Engineer: The target is a GyrI-like small molecule binding domain-containing protein from Cytophagia.

Target sequence: MLTIAKLDLAKAYPEYYKATQKPQLVNFEPYHYLTCQGQCAPENAYFLGVIEAMYPLAYGIKFLCKTQELDFVVPKMEAFWWVEGDLPYDETPREEWHWKILLRMPDFVCKSEFEQVVAKLKFEGKWNSQFDIVFEEIHEGLSAQILHIGSYEEEEASLNTLHQFIQREGFEIAGKHHEIYLNDPRKTETGKLKTILRYAVK

Starting binder: LEEAKRKGYELLKSRLEEKADEKNHSEEVRDKGYRVLRSVKIILDEFTSVEDMFDYFFNLFDFFGLGDAFRLDFGDDFLEEFLSL

Predicted complex (target, then binder):
């Protein structure tokens, strides 16, 4: 058994965190996440507030696990995005967009670690009860994905390629639009953003 | 560790303020940067390494959309300066 002092999910699960600009099918196992969902424009202070609330919790769990010799790298943030009604997202007012922010947790993180850290933050007056952050399992199963390199505004071409691939392979979208944000601002010179675009399919 | 965390926090703060002034960033961009710093400050005592504190800062910094605006100013020389602590 290889002993790793600090688990990095991005290195341990390349099928989850690596993609190419050629679309592909991947079958995912169920994983556990810290999540919080809402409905507002991403420029809204509420959206930023969710992120501000989730990081102290994620790092609190990391610190707790570190005392158990199970340290890990907090992975990059992910999001589900969706709209209600018949209009496509780019014709839907941004304030009507639905989202779920996710931070994936290693398999050794259980609900008890989550509950302990929430209780600790509450005791210390560092918990914002405005945000309903939960610990949940999500199982996307068979999925189609593509790597997008570029700004978020430039995603249309990558999405068109992915949708055509899904149809051509004989599948239907079975889940929400899922984005995994792969950027590291400390290491990016002047590069374009890298984002995995993913849908569960059936 | 406590002295290194304090120095690391002050380095983050001074670099953010310096680069915001050099780029003449808007009050909105500056406010987002201060929110990230405030978030670090709230749990500063909990960090067990300065590396984790920097990881925390840059994860929030990137998601708040500040990465491109400040990335070059925090690049490799910032990390090397930090590692010299």
């Amino acid at each position: 058994m290889l002993t790793i002092a600090k688990l990095d999910l991005a290195k341990a699960y390349p099928e989850y965190y690596k993609a190419t600009q050629k679309p592909q099918l991947v079958n995912f196992e169920p994983y556990h996440y810290l999540t919080c969902q809402g409905q507002c424009a991403p420029e809204n202070a509420y959206f930023l507030g969710v992120i501000e609330a989730m990081y102290p919790l994620a790092y609190g769990i990391k610190f707790l696990c570190k005392t158990q010799e199970l340290d890990f790298v907090v992975p990059k943030m992910e999001a589900f995005w969706w709209v209600e009604g018949d209009l496509p997202y780019d014709e839907t007012p941004r304030e009507e967009w639905h989202w779920k922010i996710l931070l994936r947790m290693p398999d050794f993180v259980c609900k008890s670690e989550f509950e302990q850290v929430v209780a600790k933050l509450k005791f210390e007056g560092k918990w914002n009860s405005q945000f309903d952050i939960v610990f949940e399992e999500i199982h996307e199963g068979l999925s189609a994905q593509i790597l997008h390199i570029g700004s978020y505004e430039e995603e249309e071409a990558s999405l068109n390629t992915l949708h055509q691939f899904i149809q051509r392979e004989g599948f239907e979208i079975a889940g929400k639009h899922h984005e995994i944000y792969l950027n590291d601002p400390r290491k990016t010179e002047t590069g374009k953003l890298k984002t995995i675009l993913r849908y569960a399919v059936k | 560790l406590e002295e290194a965390k304090r120095k690391g926090y002050e380095l983050l703060k001074s670099r953010l303020e310096e680069k915001a002034d050099e780029k003449n960033h808007s009050e909105e961009v500056r406010d987002k940067g201060y929110r990230v710093l405030r978030s670090v400050k709230i749990i500063l005592d909990e960090f067990t390494s300065v590396e984790d504190m920097f990881d925390y800062f840059f994860n929030l910094f990137d998601f708040f959309g500040l990465g491109d605006a400040f990335r070059l100013d925090f690049g490799d020389d910032f990390l090397e300066e930090f590692l010299s602590l």

Analyst: Every structure and outcome here comes from computational prediction, with no binding measured.

Engineer: What does Asn59 to Leu do in the binder's third helix?

Analyst: Predicted affinity is much lower. Asn59 rests against target Tyr55 and hydrogen-bonds to target Tyr59 and Lys76. Leucine's side chain cannot make those bonds, and in a shifted pose it meets target Met77 and Tyr181. The starting design remains the current lead.

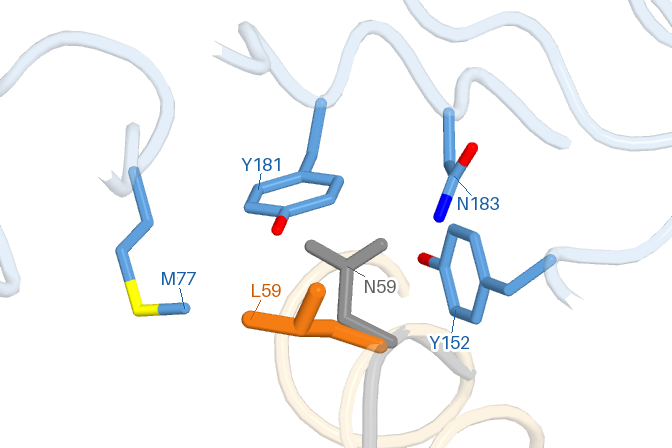
Asn59 to Leu near target Met77, Tyr181 and Asn183, with the old binder overlaid on the new pose, the old side chain gray, the new orange and target residues blue. In every panel, a dashed line is a polar contact in that particular model; some don't hold up in repeat predictions, and the text doesn't count them.

Engineer: What about Ile43 to Lys in helix 2, with Leu60 to Phe in helix 3?

Analyst: Computed binding drops sharply, and no reliable pose emerges. Ile43 originally touches target Pro56, and Leu60 target Ile51 and Tyr55. Added charge or bulk could disrupt these nonpolar contacts, but the effects can't be separated.

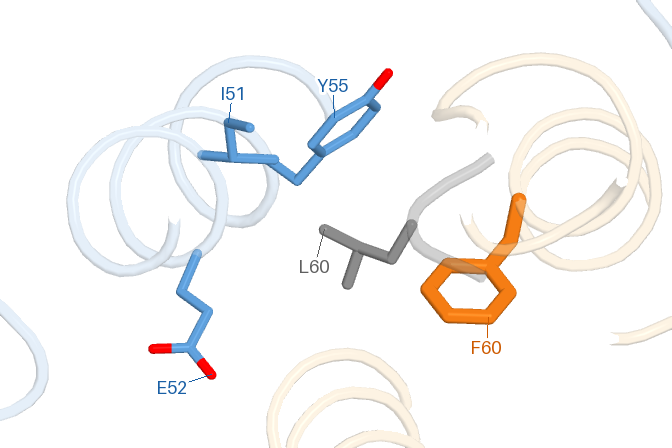
Leu60 to Phe, overlaid on the earlier pose, beside target Ile51, Glu52 and Tyr55.

Engineer: And Leu60 to Tyr, with Phe47 to Ser in the binder's loop?

Analyst: This mutant is predicted to bind far worse, and its placement is uncertain. Serine removes the ring that lies against target Phe63. Both mutants with an aromatic at 60 fare badly, suggesting limited room, though neither isolates it.

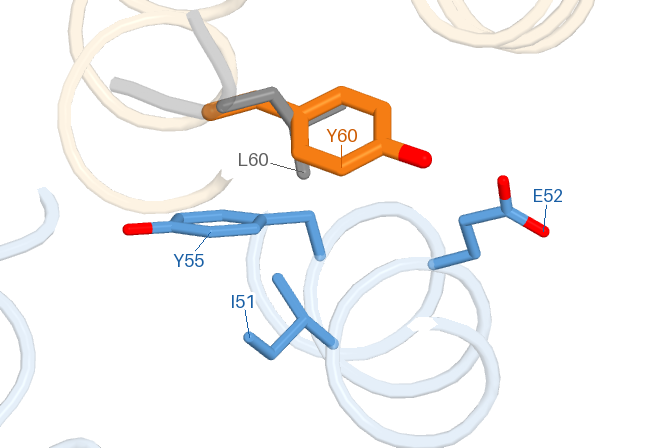
Leu60 to Tyr with target Ile51, Glu52 and Tyr55.

Engineer: How do Phe58 to Pro and Asp62 to Ser fare in helix 3?

Analyst: They are predicted to be very harmful, leaving no dependable pose. Both original residues touch target Pro185, and Phe58 also meets target Arg186. Proline may distort the helix, although losing the aspartate could matter too.

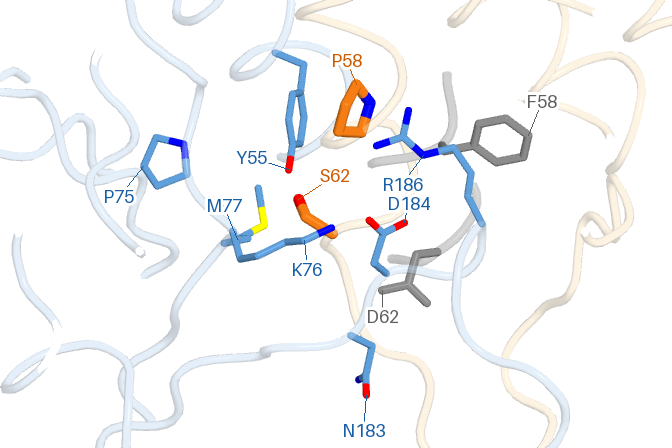
Phe58 to Pro and Asp62 to Ser, overlaid on the earlier pose, near target Lys76, Asn183 and Arg186.

Engineer: What happens with Ile43 to Phe and the loop substitution Thr48 to Gln?

Analyst: Predicted affinity is about the same, so neither is kept. The new ring reaches beyond target Pro56 to Tyr59 and Phe63, while Gln48 trades a hydrogen bond with target Lys66 for contact with target Phe63. Gains and losses may cancel.

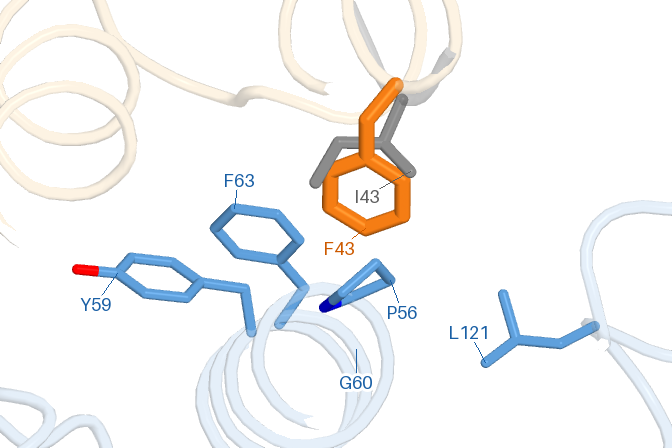
Ile43 to Phe among target Pro56, Tyr59 and Phe63.

Engineer: And Arg71 to Lys, in a later binder loop?

Analyst: It is predicted to be harmless, but brings no gain. Arginine hydrogen-bonds to the backbone of target Pro185, Arg186 and Thr188, whereas lysine finds no lasting partner. Those bonds apparently contribute little.

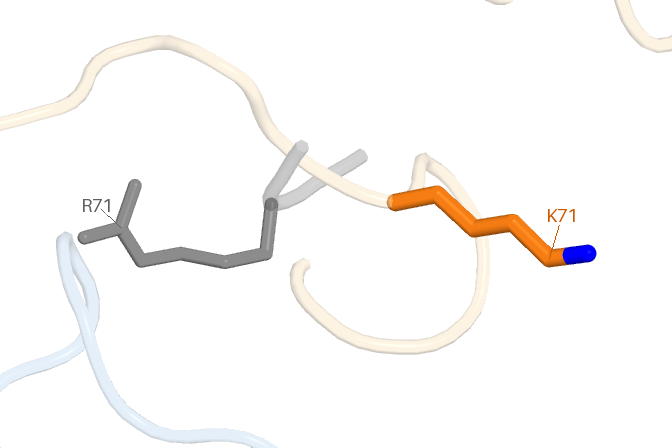
Arg71 to Lys, with the old binder overlaid on the new pose and no target residue near enough to draw.

Engineer: Suppose Asn59 to Leu comes with Leu72 to Ser in that loop?

Analyst: Computed binding goes down. Leu59 still touches target Tyr55, but asparagine's hydrogen bonds vanish and the pose shifts again. Position 72 loses only a glancing contact with target Thr190. The contacts don't explain why the drop is smaller than with Leu59 alone.

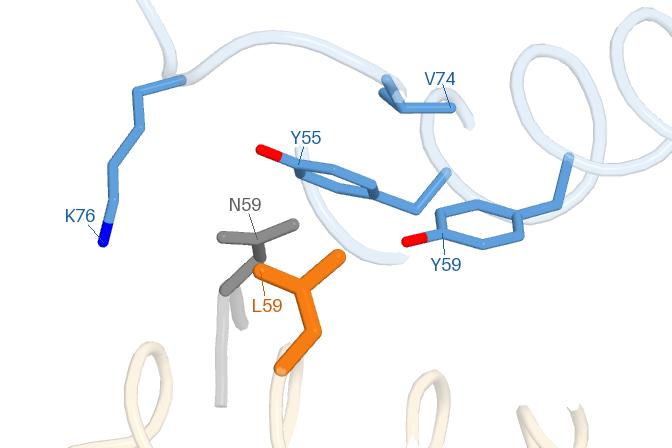
Asn59 to Leu near target Tyr55, Tyr59 and Lys76.

Engineer: What about Tyr56 to Ile in helix 3, with Arg71 to Asp?

Analyst: The pair is predicted to weaken binding greatly, with no trustworthy pose. Tyr56 lies against target Tyr55 and Tyr59, and isoleucine may fill that space poorly. Position 71 tolerates lysine, but reversing its charge is another matter, so either substitution could be responsible.

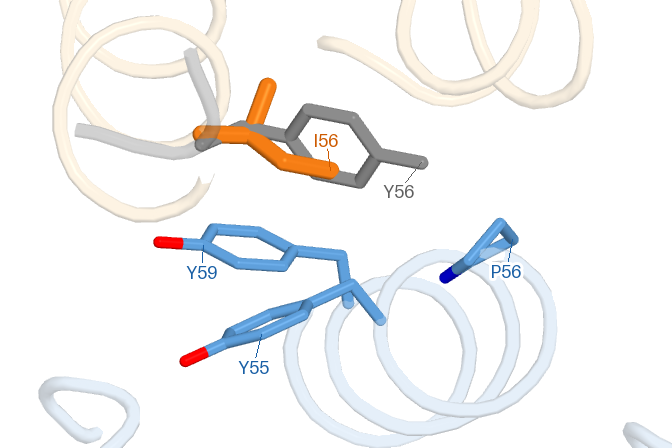
Tyr56 to Ile beside target Tyr55, Pro56 and Tyr59.

Engineer: How does Ile43 to Met do alone?

Analyst: Predicted affinity is higher, and this mutant becomes the current lead. Methionine touches target Pro56 just as isoleucine does. Its flexible, unbranched chain may fit more comfortably, but the contacts offer no clear explanation. Elsewhere, binder Asp73 gains contact with target Thr188, while hydrogen bonds to target Lys76 and Lys126 disappear.

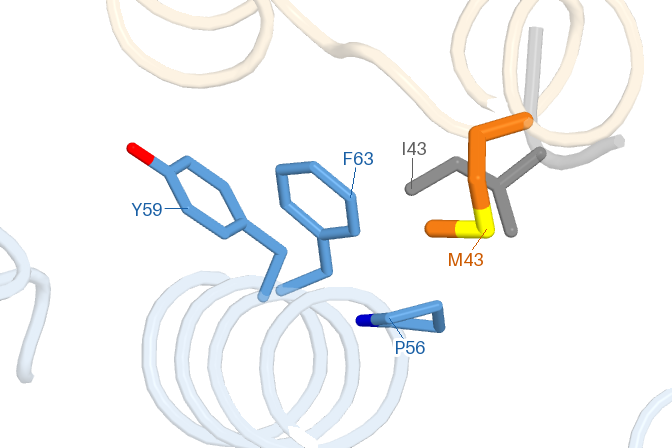
Ile43 to Met with target Pro56, Tyr59 and Phe63.

Engineer: From there, what do Met43 to Arg and Glu46 to Leu do in helix 2?

Analyst: Computed binding falls steeply. Arg43 still touches target Pro56, and Leu46 target Phe63, but glutamate's salt bridges to target Lys120 and Lys126 are gone. Removing an acid while adding a positive charge probably suits this lysine-rich region poorly.

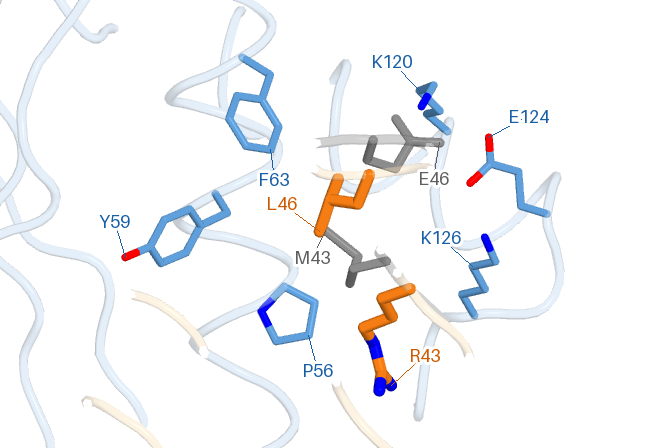
Met43 to Arg and Glu46 to Leu near target Pro56, Phe63, Lys120 and Lys126.

Engineer: And Glu46 to Asp, with Phe63 to Ser in the binder's third helix?

Analyst: Together they are predicted to strengthen binding, and both join Met43 in the current lead. Asp46 keeps glutamate's salt bridges on a shorter chain. Ser63 gives up target Ile51 and Tyr181, stays against target Met77 and hydrogen-bonds to target Tyr55. That bond may help, though neither substitution appears alone.

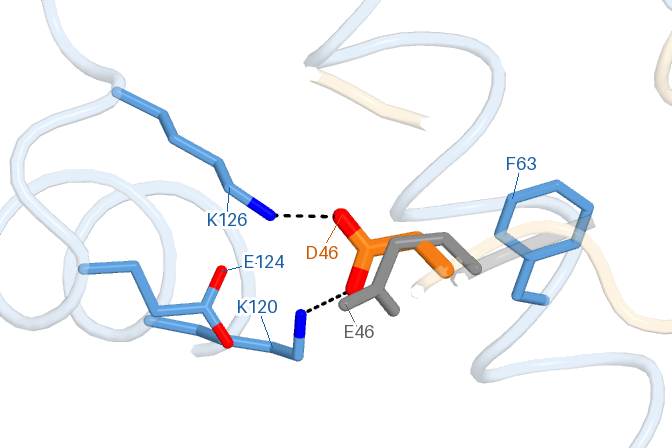
Glu46 to Asp with target Phe63, Lys120, Glu124 and Lys126.

Engineer: What comes of Phe70 to Tyr in helix 4, plus Leu72 to Gly?

Analyst: This mutant is predicted to bind better and becomes the current lead. Neither ring at 70 holds a target contact, and position 72 only grazes the target before and after. The effect may be indirect, with glycine letting the loop settle differently: binder Arg71 now reaches target Glu189 and the backbone of target Gly191.

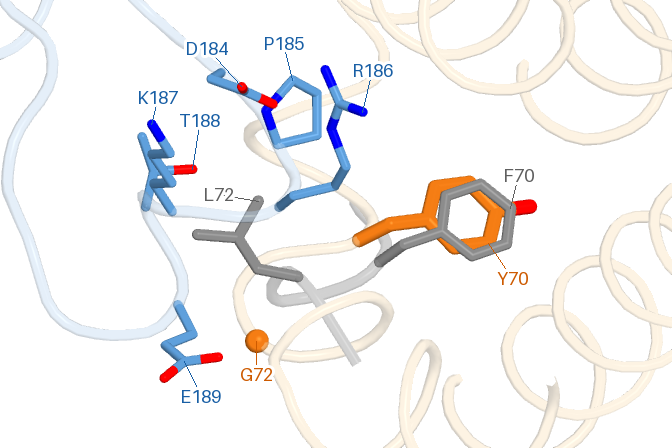
Phe70 to Tyr and Leu72 to Gly with the target stretch from Asp184 to Glu189.

Engineer: What about Glu51 to Gln and Phe58 to Ile, both in helix 3?

Analyst: Computed binding is essentially unchanged, so the current lead stays. Gln51 loses a salt bridge to target Lys6, and Ile58 keeps target Pro185 but releases Arg186. Binder Phe54 picks up that arginine, perhaps compensating.

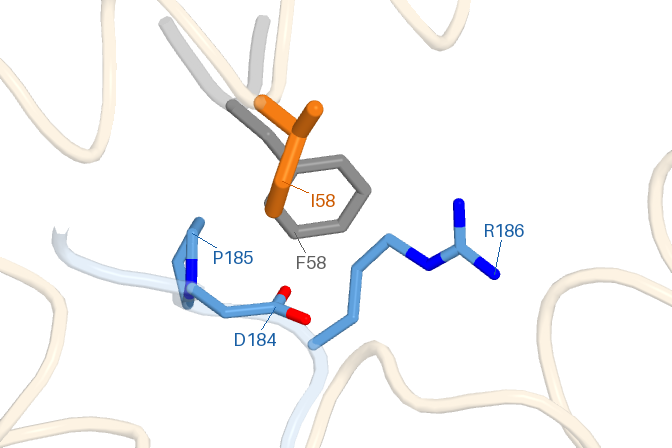
Phe58 to Ile beside target Asp184, Pro185 and Arg186.

Engineer: How does Asn59 to Trp compare?

Analyst: Predicted affinity is far lower. Tryptophan lies against target Tyr55 and Lys76 without asparagine's hydrogen bonds to target Tyr59 and Lys76. Taken with the leucine mutants, this suggests the site favors a compact polar side chain.

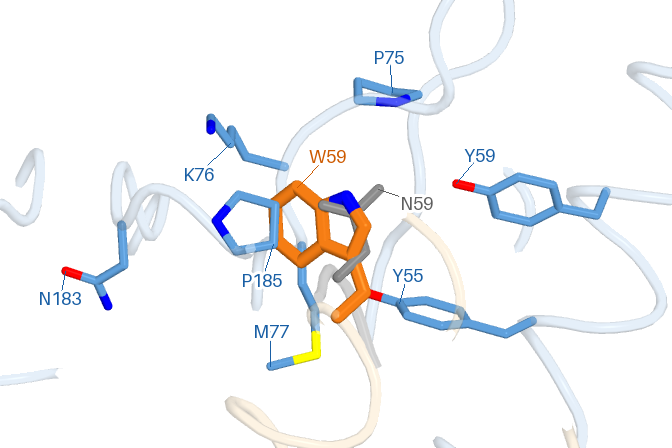
Asn59 to Trp among target Tyr55, Tyr59, Lys76 and Met77.

Engineer: And Phe58 to Trp, next door?

Analyst: That is predicted to be harmless, without displacing the current lead. The larger ring keeps the contacts with target Pro185 and Arg186, so this position seems to accept nonpolar side chains of several sizes.

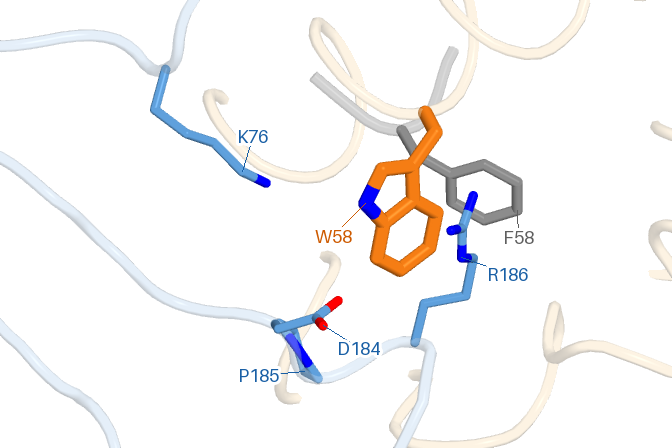
Phe58 to Trp near target Lys76, Pro185 and Arg186.

Engineer: What do Asp62 to Trp and Phe64 to Tyr do in the same helix?

Analyst: They are predicted to weaken binding. Trp62 reaches target Thr188 and Leu193 but forfeits aspartate's salt bridge to target Lys76. Tyr64 gains a hydrogen bond to target Glu52 and loses contact with target Ile51. Either loss might outweigh the gains.

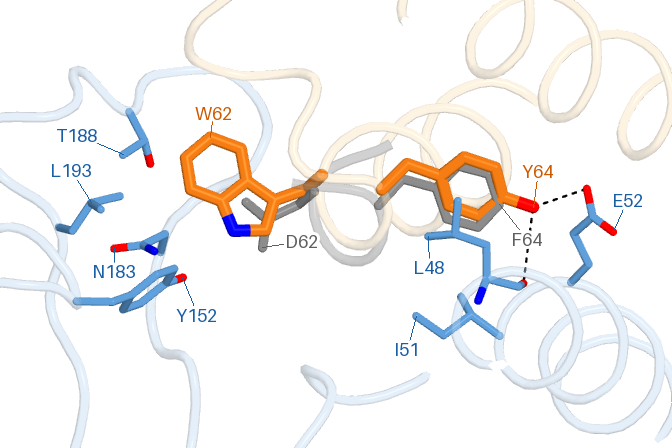
Asp62 to Trp and Phe64 to Tyr with target Ile51, Glu52, Thr188 and Leu193.

Engineer: And the binder's Asp46 to Asn with Ser63 to Asn?

Analyst: Predicted affinity holds about level, and neither is carried forward. Asn46 replaces the salt bridges with hydrogen bonds to target Glu124 and Lys126, perhaps also easing repulsion from that glutamate. Asn63 preserves the hydrogen bond to target Tyr55.

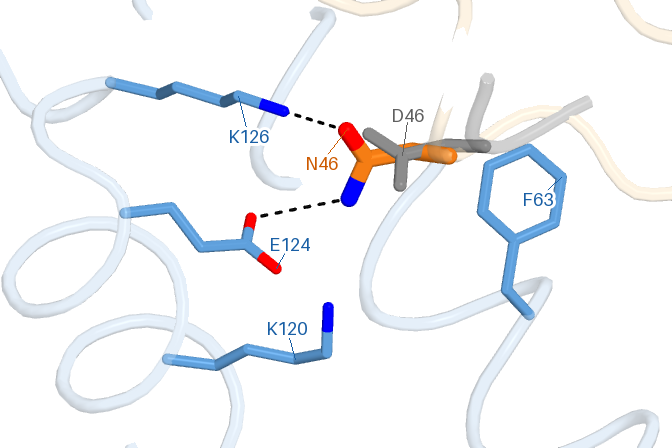
Asp46 to Asn beside target Phe63, Lys120, Glu124 and Lys126.

Engineer: Which design is best overall?

Analyst: The one carrying Ile43 to Met, Glu46 to Asp, Phe63 to Ser, Phe70 to Tyr and Leu72 to Gly. It is predicted to bind far better than the start, with a confidently modelled interface.

Its sequence: LEEAKRKGYELLKSRLEEKADEKNHSEEVRDKGYRVLRSVKIMLDDFTSVEDMFDYFFNLFDSFGLGDAYRGDFGDDFLEEFLSL

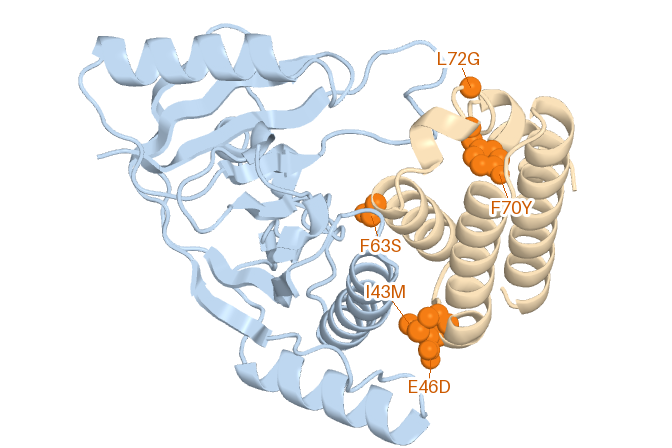
The whole final complex, with the target pale blue, the binder pale orange and side chains that differ from the start as orange spheres.

Engineer: What does this target want from a binder?

Analyst: The predictions favor an interface carried by binder helices 2 and 3. Binder Met43, Tyr56, Leu60 and Phe64 cover the target's helical surface from Leu48 to Tyr59, with binder Phe47 against target Phe63. The clearest preference is for asparagine at binder position 59, where leucine and tryptophan are both predicted to be harmful.

Paired substitutions suggest that binder position 46 suits an acidic or neutral polar side chain facing the target's lysines, and 63 a small hydrogen-bonding partner for target Tyr55. Position 58 accepts a sizeable nonpolar group against target Pro185, while Tyr70 and Gly72 are favored together.

The binder changes to avoid, with the caveat that each appears only in a pair, are positive charge at 43, leucine at 46, loss of the rings at 47 or 56, proline at 58, aromatics at 60, loss of Asp62, tyrosine at 64 and aspartate at 71.